Designing a nanobody against a nucleotidyl transferase domain protein

Target sequence: MNRTEAINRLKQHADAVKDMGATALYLFGSTARNDARASSDLDLFIDYDPAKRFSLIDLVSIKQFLEENLAMTVDVTTRNSLHPMLRSDIEQSAVRVF

Starting nanobody sequence: EVQLLESGGGEVQPGGSLRLSCAASGFTVSDNPMSWYRQAPGKQREWVSVIRRAGVTAYAESVKGRFTISRDNAKNTLYLQMSSLRAEDTAVYYCAKTEGYSNSEDNYWGQGTLVTVKP

Computed backbone of the complex, before any changes:
Amino acid sequence: MNRTEAINRLKQHADAVKDMGATALYLFGSTARNDARASSDLDLFIDYDPAKRFSLIDLVSIKQFLEENLAMTVDVTTRNSLHPMLRSDIEQSAVRVF
Amino acid sequence: EVQLLESGGGEVQPGGSLRLSCAASGFTVSDNPMSWYRQAPGKQREWVSVIRRAGVTAYAESVKGRFTISRDNAKNTLYLQMSSLRAEDTAVYYCAKTEGYSNSEDNYWGQGTLVTVKP
């Protein structure tokens, strides 16, 4: 799956992902670089409203929903859970889906 | 007043099946995120499954593929169909109404129903 296709398919599910607590969704990793193989995971991170309670159950819900609807492995994390040594680089190269 | 009443627990052999029910009153099940949790003796309560307003479901990895969460909106009732049961599934199972986007301490809880999977 290339970057443009991934963004378009993710946008089709934006309302459901927002309903699960995401205020923004970003694509990063090999798909964002157009370097993905057919077996590559889709790497995503989200923002959420820190005044609301957002939990690992919400992340699992987003992950499982997208995997079912995209028929591929999806890795979802929050911005704050990005590795500190890589966060700035990931944020600079990530593509915002919504 | 929010009330949740679990039922359907019991003893079962490994590999067996049970269906848990949670009758809800004081709110509409389909308008809220609804969850199942379980607590084994001496362990912390752990999340099992959720069904969200739009019908999106999710499961803990330990039960995915074996348990199915569902609801009957006409009966205002939440269900957990459990199959391929294992000894580690032995626990008191709780129905929960979740406030907001998380499994917070502000959940409304039922009294629980005991599931025992005999070795």

The target is a polymerase nucleotidyl transferase domain-containing protein from Pseudomonadota. The site is mostly helical, mixing acidic D19 and D58, polar S61 and Q64, and hydrophobic M20, I57, V60 and F65, beside a loop carrying K52 and R53. The starting nanobody meets the helices with CDR2 and framework residues W47 and K64, while CDR3 reaches the loop. Numbering is sequential along each chain rather than by an antibody scheme.

Each variant is made from, and compared with, the best design so far, called the working design. All structures and binding effects here are computed predictions, not measurements.

What happens when the nanobody takes A58K and S104P together? Its A58, in CDR2, rests against target S61, while S104, in CDR3, has no steady contact. The pair is predicted to destabilize the complex greatly. No reliable bound structure emerges, so it is only an inference that lysine is too long for alanine's place against the helix.

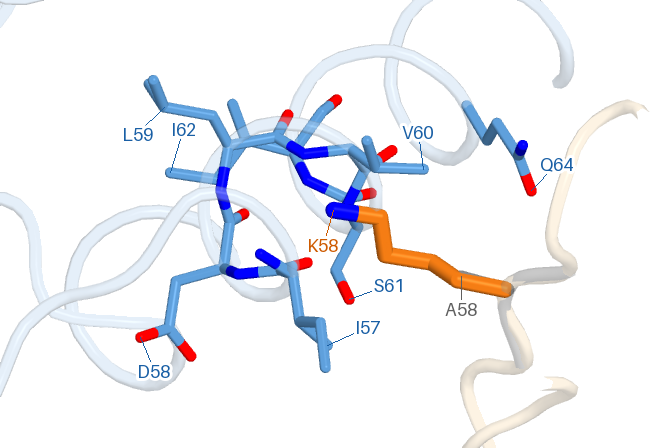
A58K laid onto the earlier pose near target V60, S61 and Q64, with the old side chain gray, the new one orange and target residues blue. Throughout, dashed lines are the polar contacts of just the one model drawn; only those that persist from model to model count as bonds in the text.

How does glutamine fare there, with A58Q joined by R53H? The nanobody's A58 lies on target S61, and its R53 grazes target D19. A large destabilization is predicted, and the binding pose is uncertain. Crowding near the serine or loss of positive charge near the aspartate could be responsible.

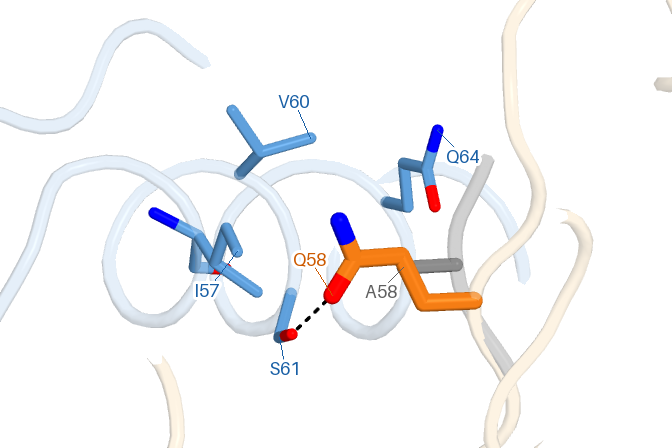
A58Q beside target I57, V60, S61 and Q64.

What about A54L and G100Y, which enlarge two nanobody residues that have no steady target contact? This variant is predicted to stabilize the complex greatly and becomes the working design. L54 settles against target D19, and Y100 brushes target R53. Elsewhere, nanobody R52 gains packing against target D58, while D106 loses its salt bridge to target R53. Leucine plausibly covers helix surface that alanine cannot reach, though this pair alone cannot assign the credit.

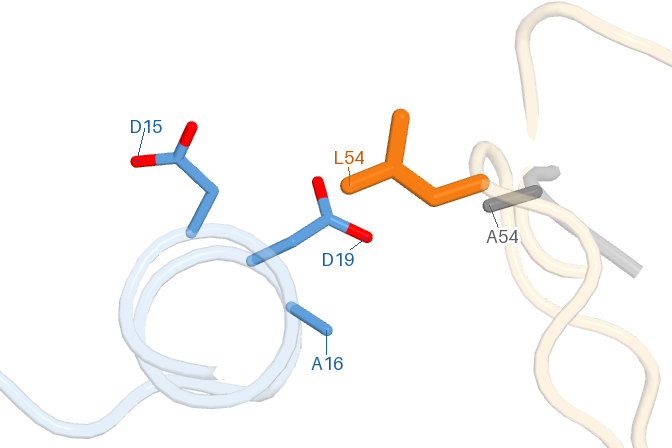
A54L beside target D15, A16 and D19.

What do the rings of R52F and L54H bring? Nanobody R52 lies against target M20 and D58, forms a salt bridge with D58 and hydrogen-bonds to S61, while L54 touches target D19. Together they are predicted to destabilize the complex severely, leaving no dependable pose. Phenylalanine can make neither of arginine's polar bonds, a plausible cause, although histidine may contribute.

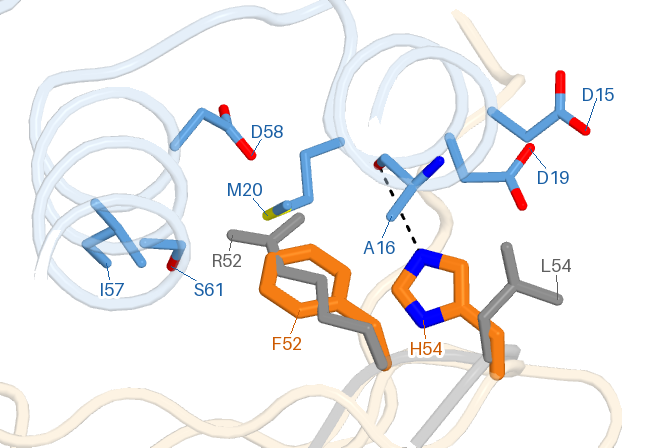
R52F and L54H with target D19, M20, D58 and S61.

Does the patch around target D19 suit R53Y and L54Q? In the working design, nanobody R53 forms a salt bridge with that aspartate and L54 leans on it. The prediction is a far less stable complex. The new contacts cannot be placed with confidence, but tyrosine has no charge to sustain the salt bridge, which may be part of the cost.

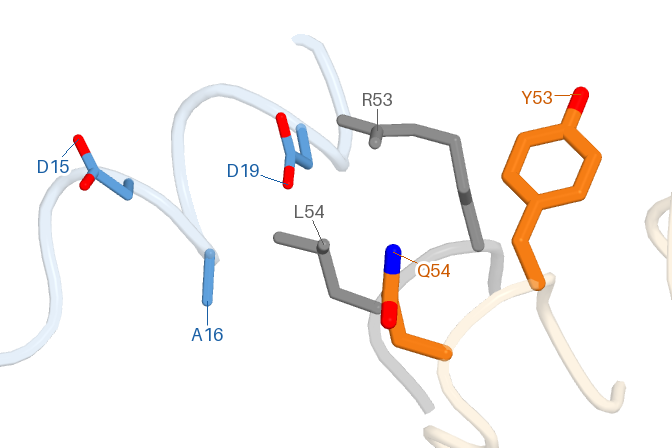
R53Y and L54Q near target D15, A16 and D19.

What does A58Y do alone, replacing the nanobody alanine that sits on target S61? It is predicted to destabilize the complex sharply, and no convincing pose remains. Here the loss belongs to a single position, suggesting that the nanobody approaches the helix closely enough to fit a methyl group but not a ring.

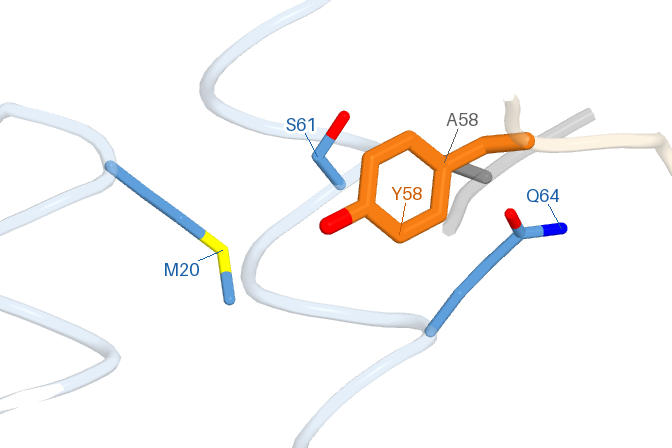
A58Y with target M20, S61 and Q64.

How about V56Q with S104P? Nanobody V56 touches target M20 and F65, and S104 has no regular partner. The pair is predicted to stabilize the complex, and both replacements enter the working design. Q56 keeps valine's contacts, adds packing on target A16, and hydrogen-bonds to the A16 backbone and to D19. Its carbon stem seems to serve the hydrophobic patch while its amide reaches polar partners. P104 makes no steady contact, but could help by stiffening CDR3.

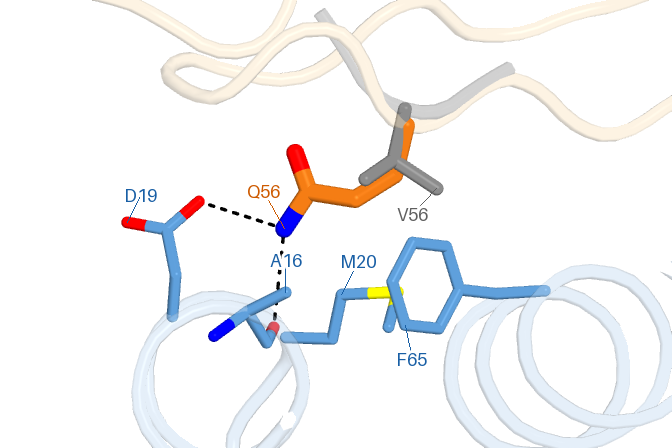
V56Q among target A16, D19, M20 and F65.

What follows from the branched side chains of A58V and Y100I? Nanobody A58 meets target S61, and Y100 now skims target K52. The variant is predicted to destabilize the complex strongly. V58 touches target V60, S61 and Q64, while I100 has no steady contact. Meanwhile, nanobody Q56 loses its hydrogen bonds and R52 its packing on target D58. Valine may prop the surfaces apart, gaining local contacts at its neighbors' expense.

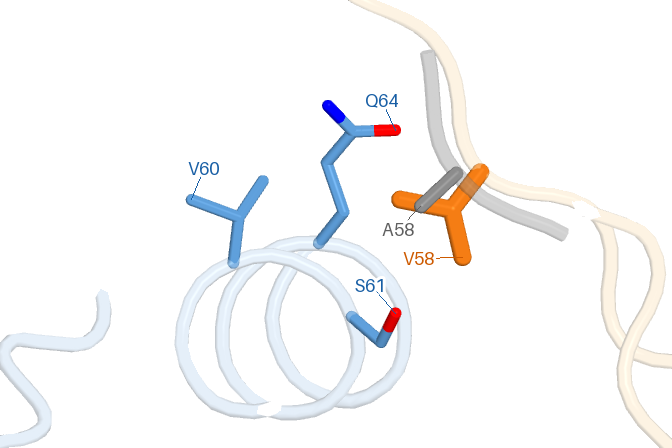
A58V beside target V60, S61 and Q64.

What if two asparagines arrive, as R52N and Y59N? Nanobody R52 engages target M20, D58 and S61, and Y59 hydrogen-bonds through its backbone to target Q64. Predicted stability falls steeply, with no trustworthy pose. Asparagine at 52 is neutral and probably too short to reach arginine's partners. A backbone bond need not depend on its side chain, so the role of Y59N is unclear.

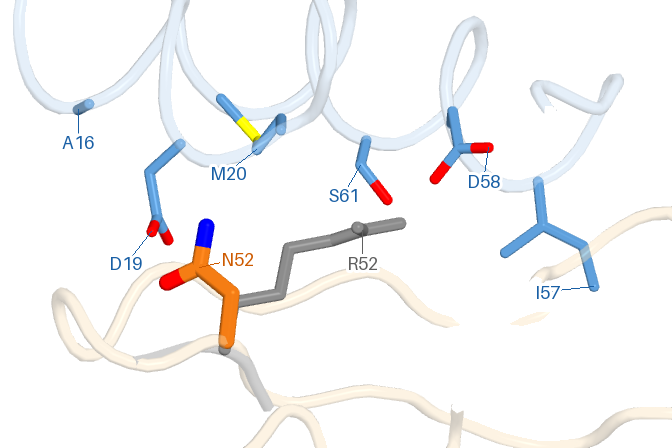
R52N laid onto the earlier pose near target M20, D58 and S61.

How do A58L and Y101R compare with the nanobody's alanine on target S61 and tyrosine on target K52? They are predicted to destabilize the complex greatly, and the bound arrangement is unresolved. Leucine may crowd the helix, and arginine may be repelled by the target's positively charged loop.

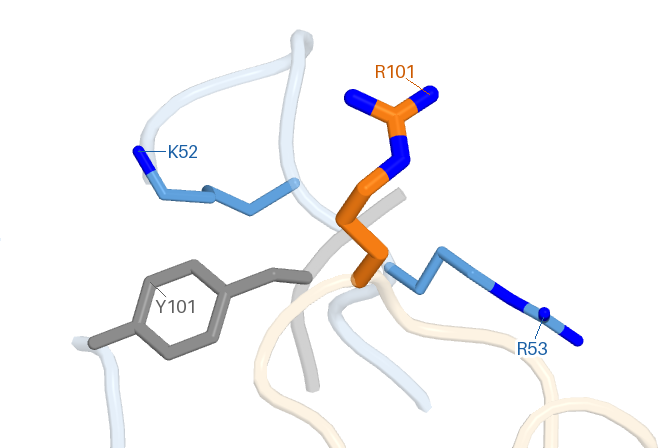
Y101R laid onto the earlier pose beside target K52 and R53.

What does R52Y do alone, replacing the nanobody arginine that touches target M20 and bonds to D58 and S61? It is predicted to stabilize the complex and joins the working design. Y52 gives up the salt bridge but hydrogen-bonds to target D58 and S61 and lies against M20 and S61. Nanobody R53 and L54 also gain backbone hydrogen bonds to target D19. A ring tipped with a hydroxyl seems to suit this partly oily, partly polar spot. The earlier phenylalanine lacks that hydroxyl, though its partner L54H clouds the comparison.

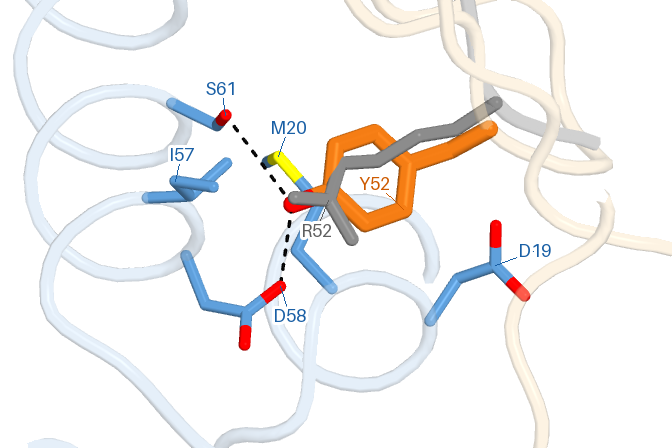
R52Y among target D19, M20, D58 and S61.

What comes of L54W, given that the nanobody leucine now touches target D15 and D19 and bonds to D19 through its backbone? A much less stable complex is predicted, without a reliable pose. Tryptophan's rigid double ring may be too bulky to lie along this helix.

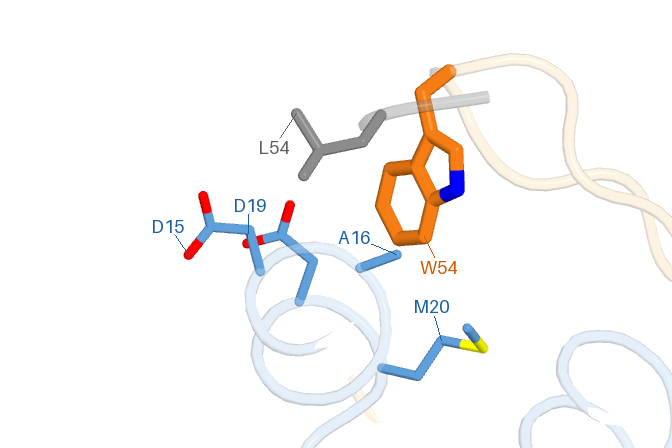
L54W near target D15, A16, D19 and M20.

What happens when Q56V restores valine alongside S102R? Nanobody Q56 bonds to target A16 and D19 and contacts M20 and F65, while S102 grazes target R53. Predicted stability is about unchanged, so the working design stays. V56 keeps only the M20 and F65 contacts, R102 brushes target A51, and nanobody R53 loses its packing on target D19. Either glutamine's hydrogen bonds matter less than they appear to, or S102R compensates in a way the contacts do not explain.

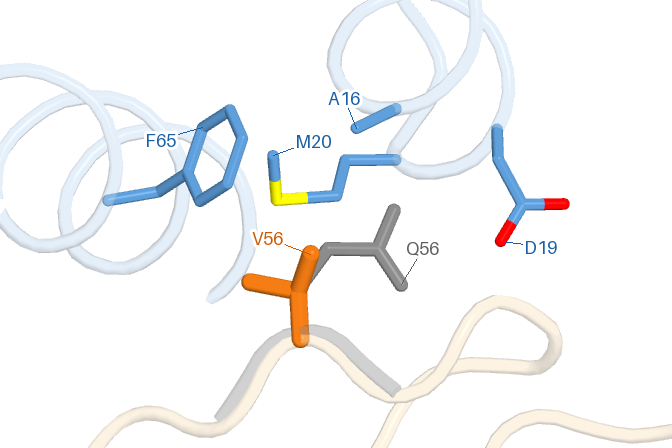
Q56V with target A16, D19, M20 and F65.

Does a positive charge suit position 52 in the form of Y52K? The nanobody tyrosine covers target M20 and hydrogen-bonds to D58 and S61. Lysine is predicted to destabilize the complex severely, and no clear pose is found. Charge alone appears insufficient, perhaps because lysine lacks the flat group that both arginine and tyrosine offer for packing.

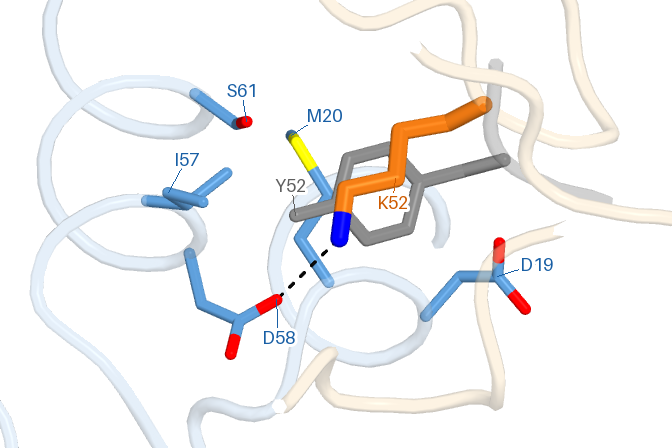
Y52K near target M20, D58 and S61.

What does Y100G do, returning glycine where the nanobody tyrosine now shares a backbone-to-backbone hydrogen bond with target R53? The complex is predicted to be about as stable as before, and Y100 is retained. G100 has no steady contact, but nanobody Y101 picks up target M20 and G21, and N103 meets target R53. CDR3 seems able to rearrange, which hints that A54L supplies most of the earlier joint gain.

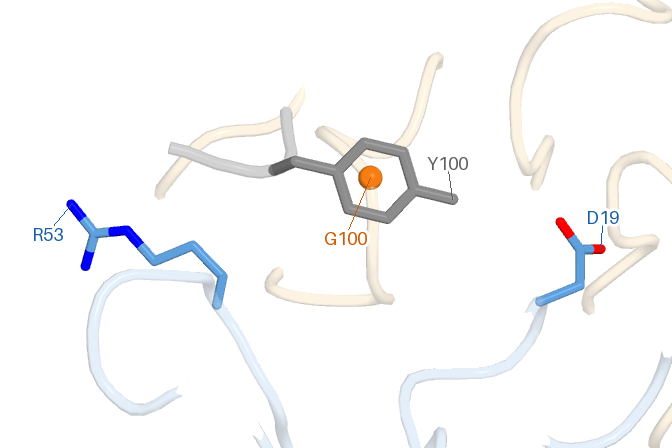
Y100G with target D19 and R53.

How do A58H and T98Y fare, where nanobody A58 contacts target S61 and T98 contacts target R53? They are predicted to destabilize the complex by a wide margin. Y98 keeps threonine's partner, and H58 touches target V60, S61 and Q64, hydrogen-bonding to the last. However, nanobody W47 loses target V60, and Q56 loses its hydrogen bonds. As with valine, extra bulk at 58 probably displaces the surrounding interface.

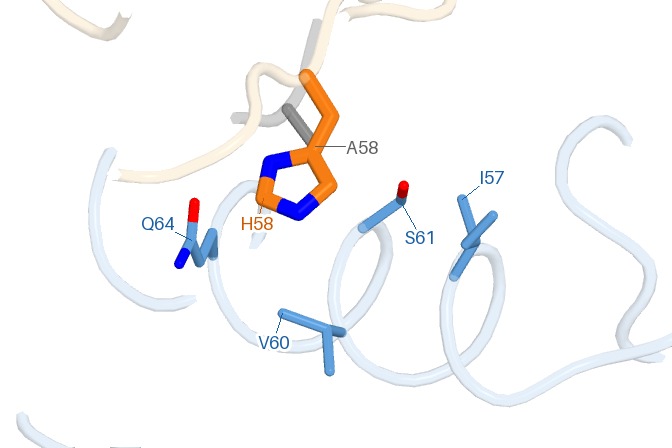
A58H beside target I57, V60, S61 and Q64.

What about Y52V, a compact hydrophobic replacement for the nanobody tyrosine spanning target M20, D58 and S61? The predicted destabilization is large, and the pose is uncertain. Valine's side chain is short and cannot hydrogen-bond, so it likely leaves the aspartate and serine without a partner.

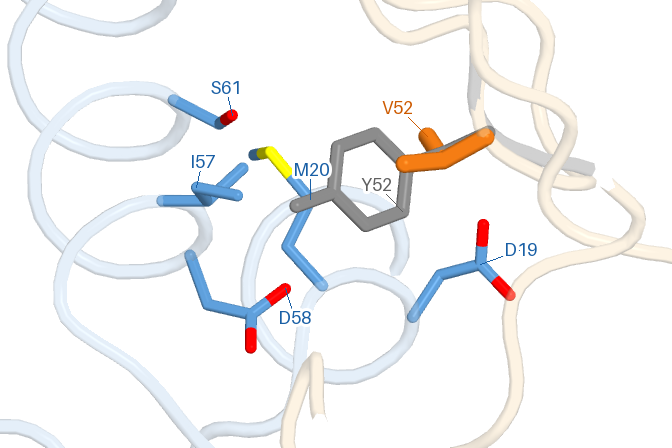
Y52V laid onto the earlier pose near target M20, D58 and S61.

What changes with L54K and Y100W? Nanobody L54 lies on target D15 and D19, and Y100 bonds to the backbone of target R53. Predicted stability barely moves, and neither replacement is kept. K54 preserves leucine's packing and backbone bond, while W100 rests on target K52. Nanobody R53 gains a hydrogen bond to the target D19 backbone, and Y101 reaches target M20 and G21. Lysine's carbon chain may stand in for leucine, with its charge tolerated beside the aspartates.

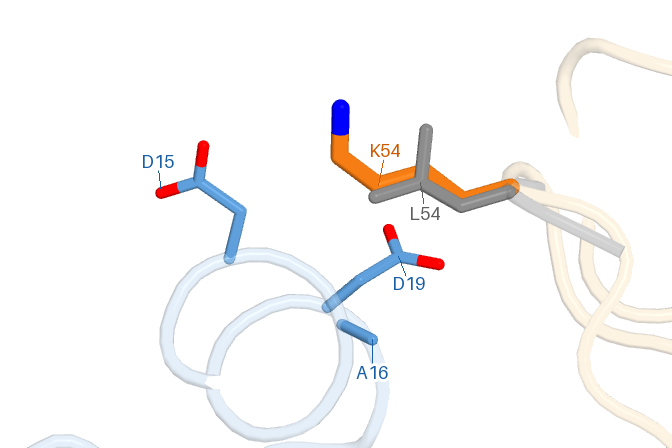
L54K beside target D15, A16 and D19.

The best design overall carries R52Y, A54L, V56Q, G100Y and S104P. It is predicted to form a far more stable complex than the starting nanobody, with a confidently modelled interface.

Final sequence: EVQLLESGGGEVQPGGSLRLSCAASGFTVSDNPMSWYRQAPGKQREWVSVIYRLGQTAYAESVKGRFTISRDNAKNTLYLQMSSLRAEDTAVYYCAKTEYYSNPEDNYWGQGTLVTVKP

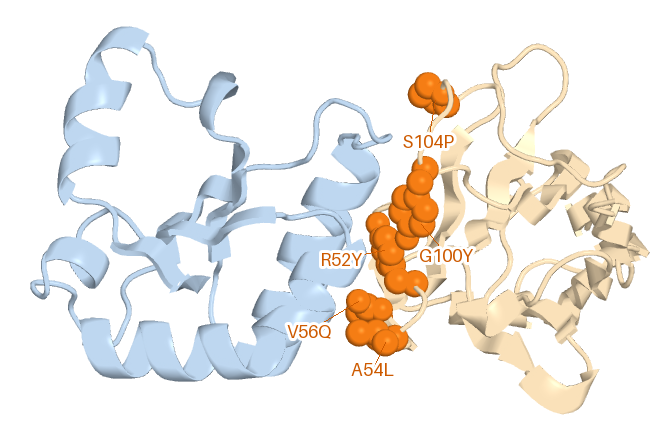
The final complex, with the target pale blue, the nanobody pale orange and side chains that differ from the start as orange spheres.

The predictions favor a binder whose CDR2 fits closely against the target's helices, supported by framework W47 on target I57 and V60, and by K64 and the Y59 backbone at target Q64. Nanobody position 52 does best with a long, flat side chain that both covers target M20 and bonds to D58 and S61. Tyrosine leads arginine there, while lysine and valine fare far worse. Position 58 favors alanine: every variant with something larger is predicted to be much less stable, although only tyrosine is tested alone.

Around target D19, the favored arrangement keeps nanobody R53 for its salt bridge and places leucine, or perhaps lysine, at 54, avoiding tryptophan. Position 56 covers target M20 and F65 with either glutamine or valine. CDR3 contacts the target's K52 and R53 loop and appears more forgiving, at least at position 100. Above all, the predictions argue against bulk that gains contacts at one position while disturbing the packing and hydrogen bonds around it.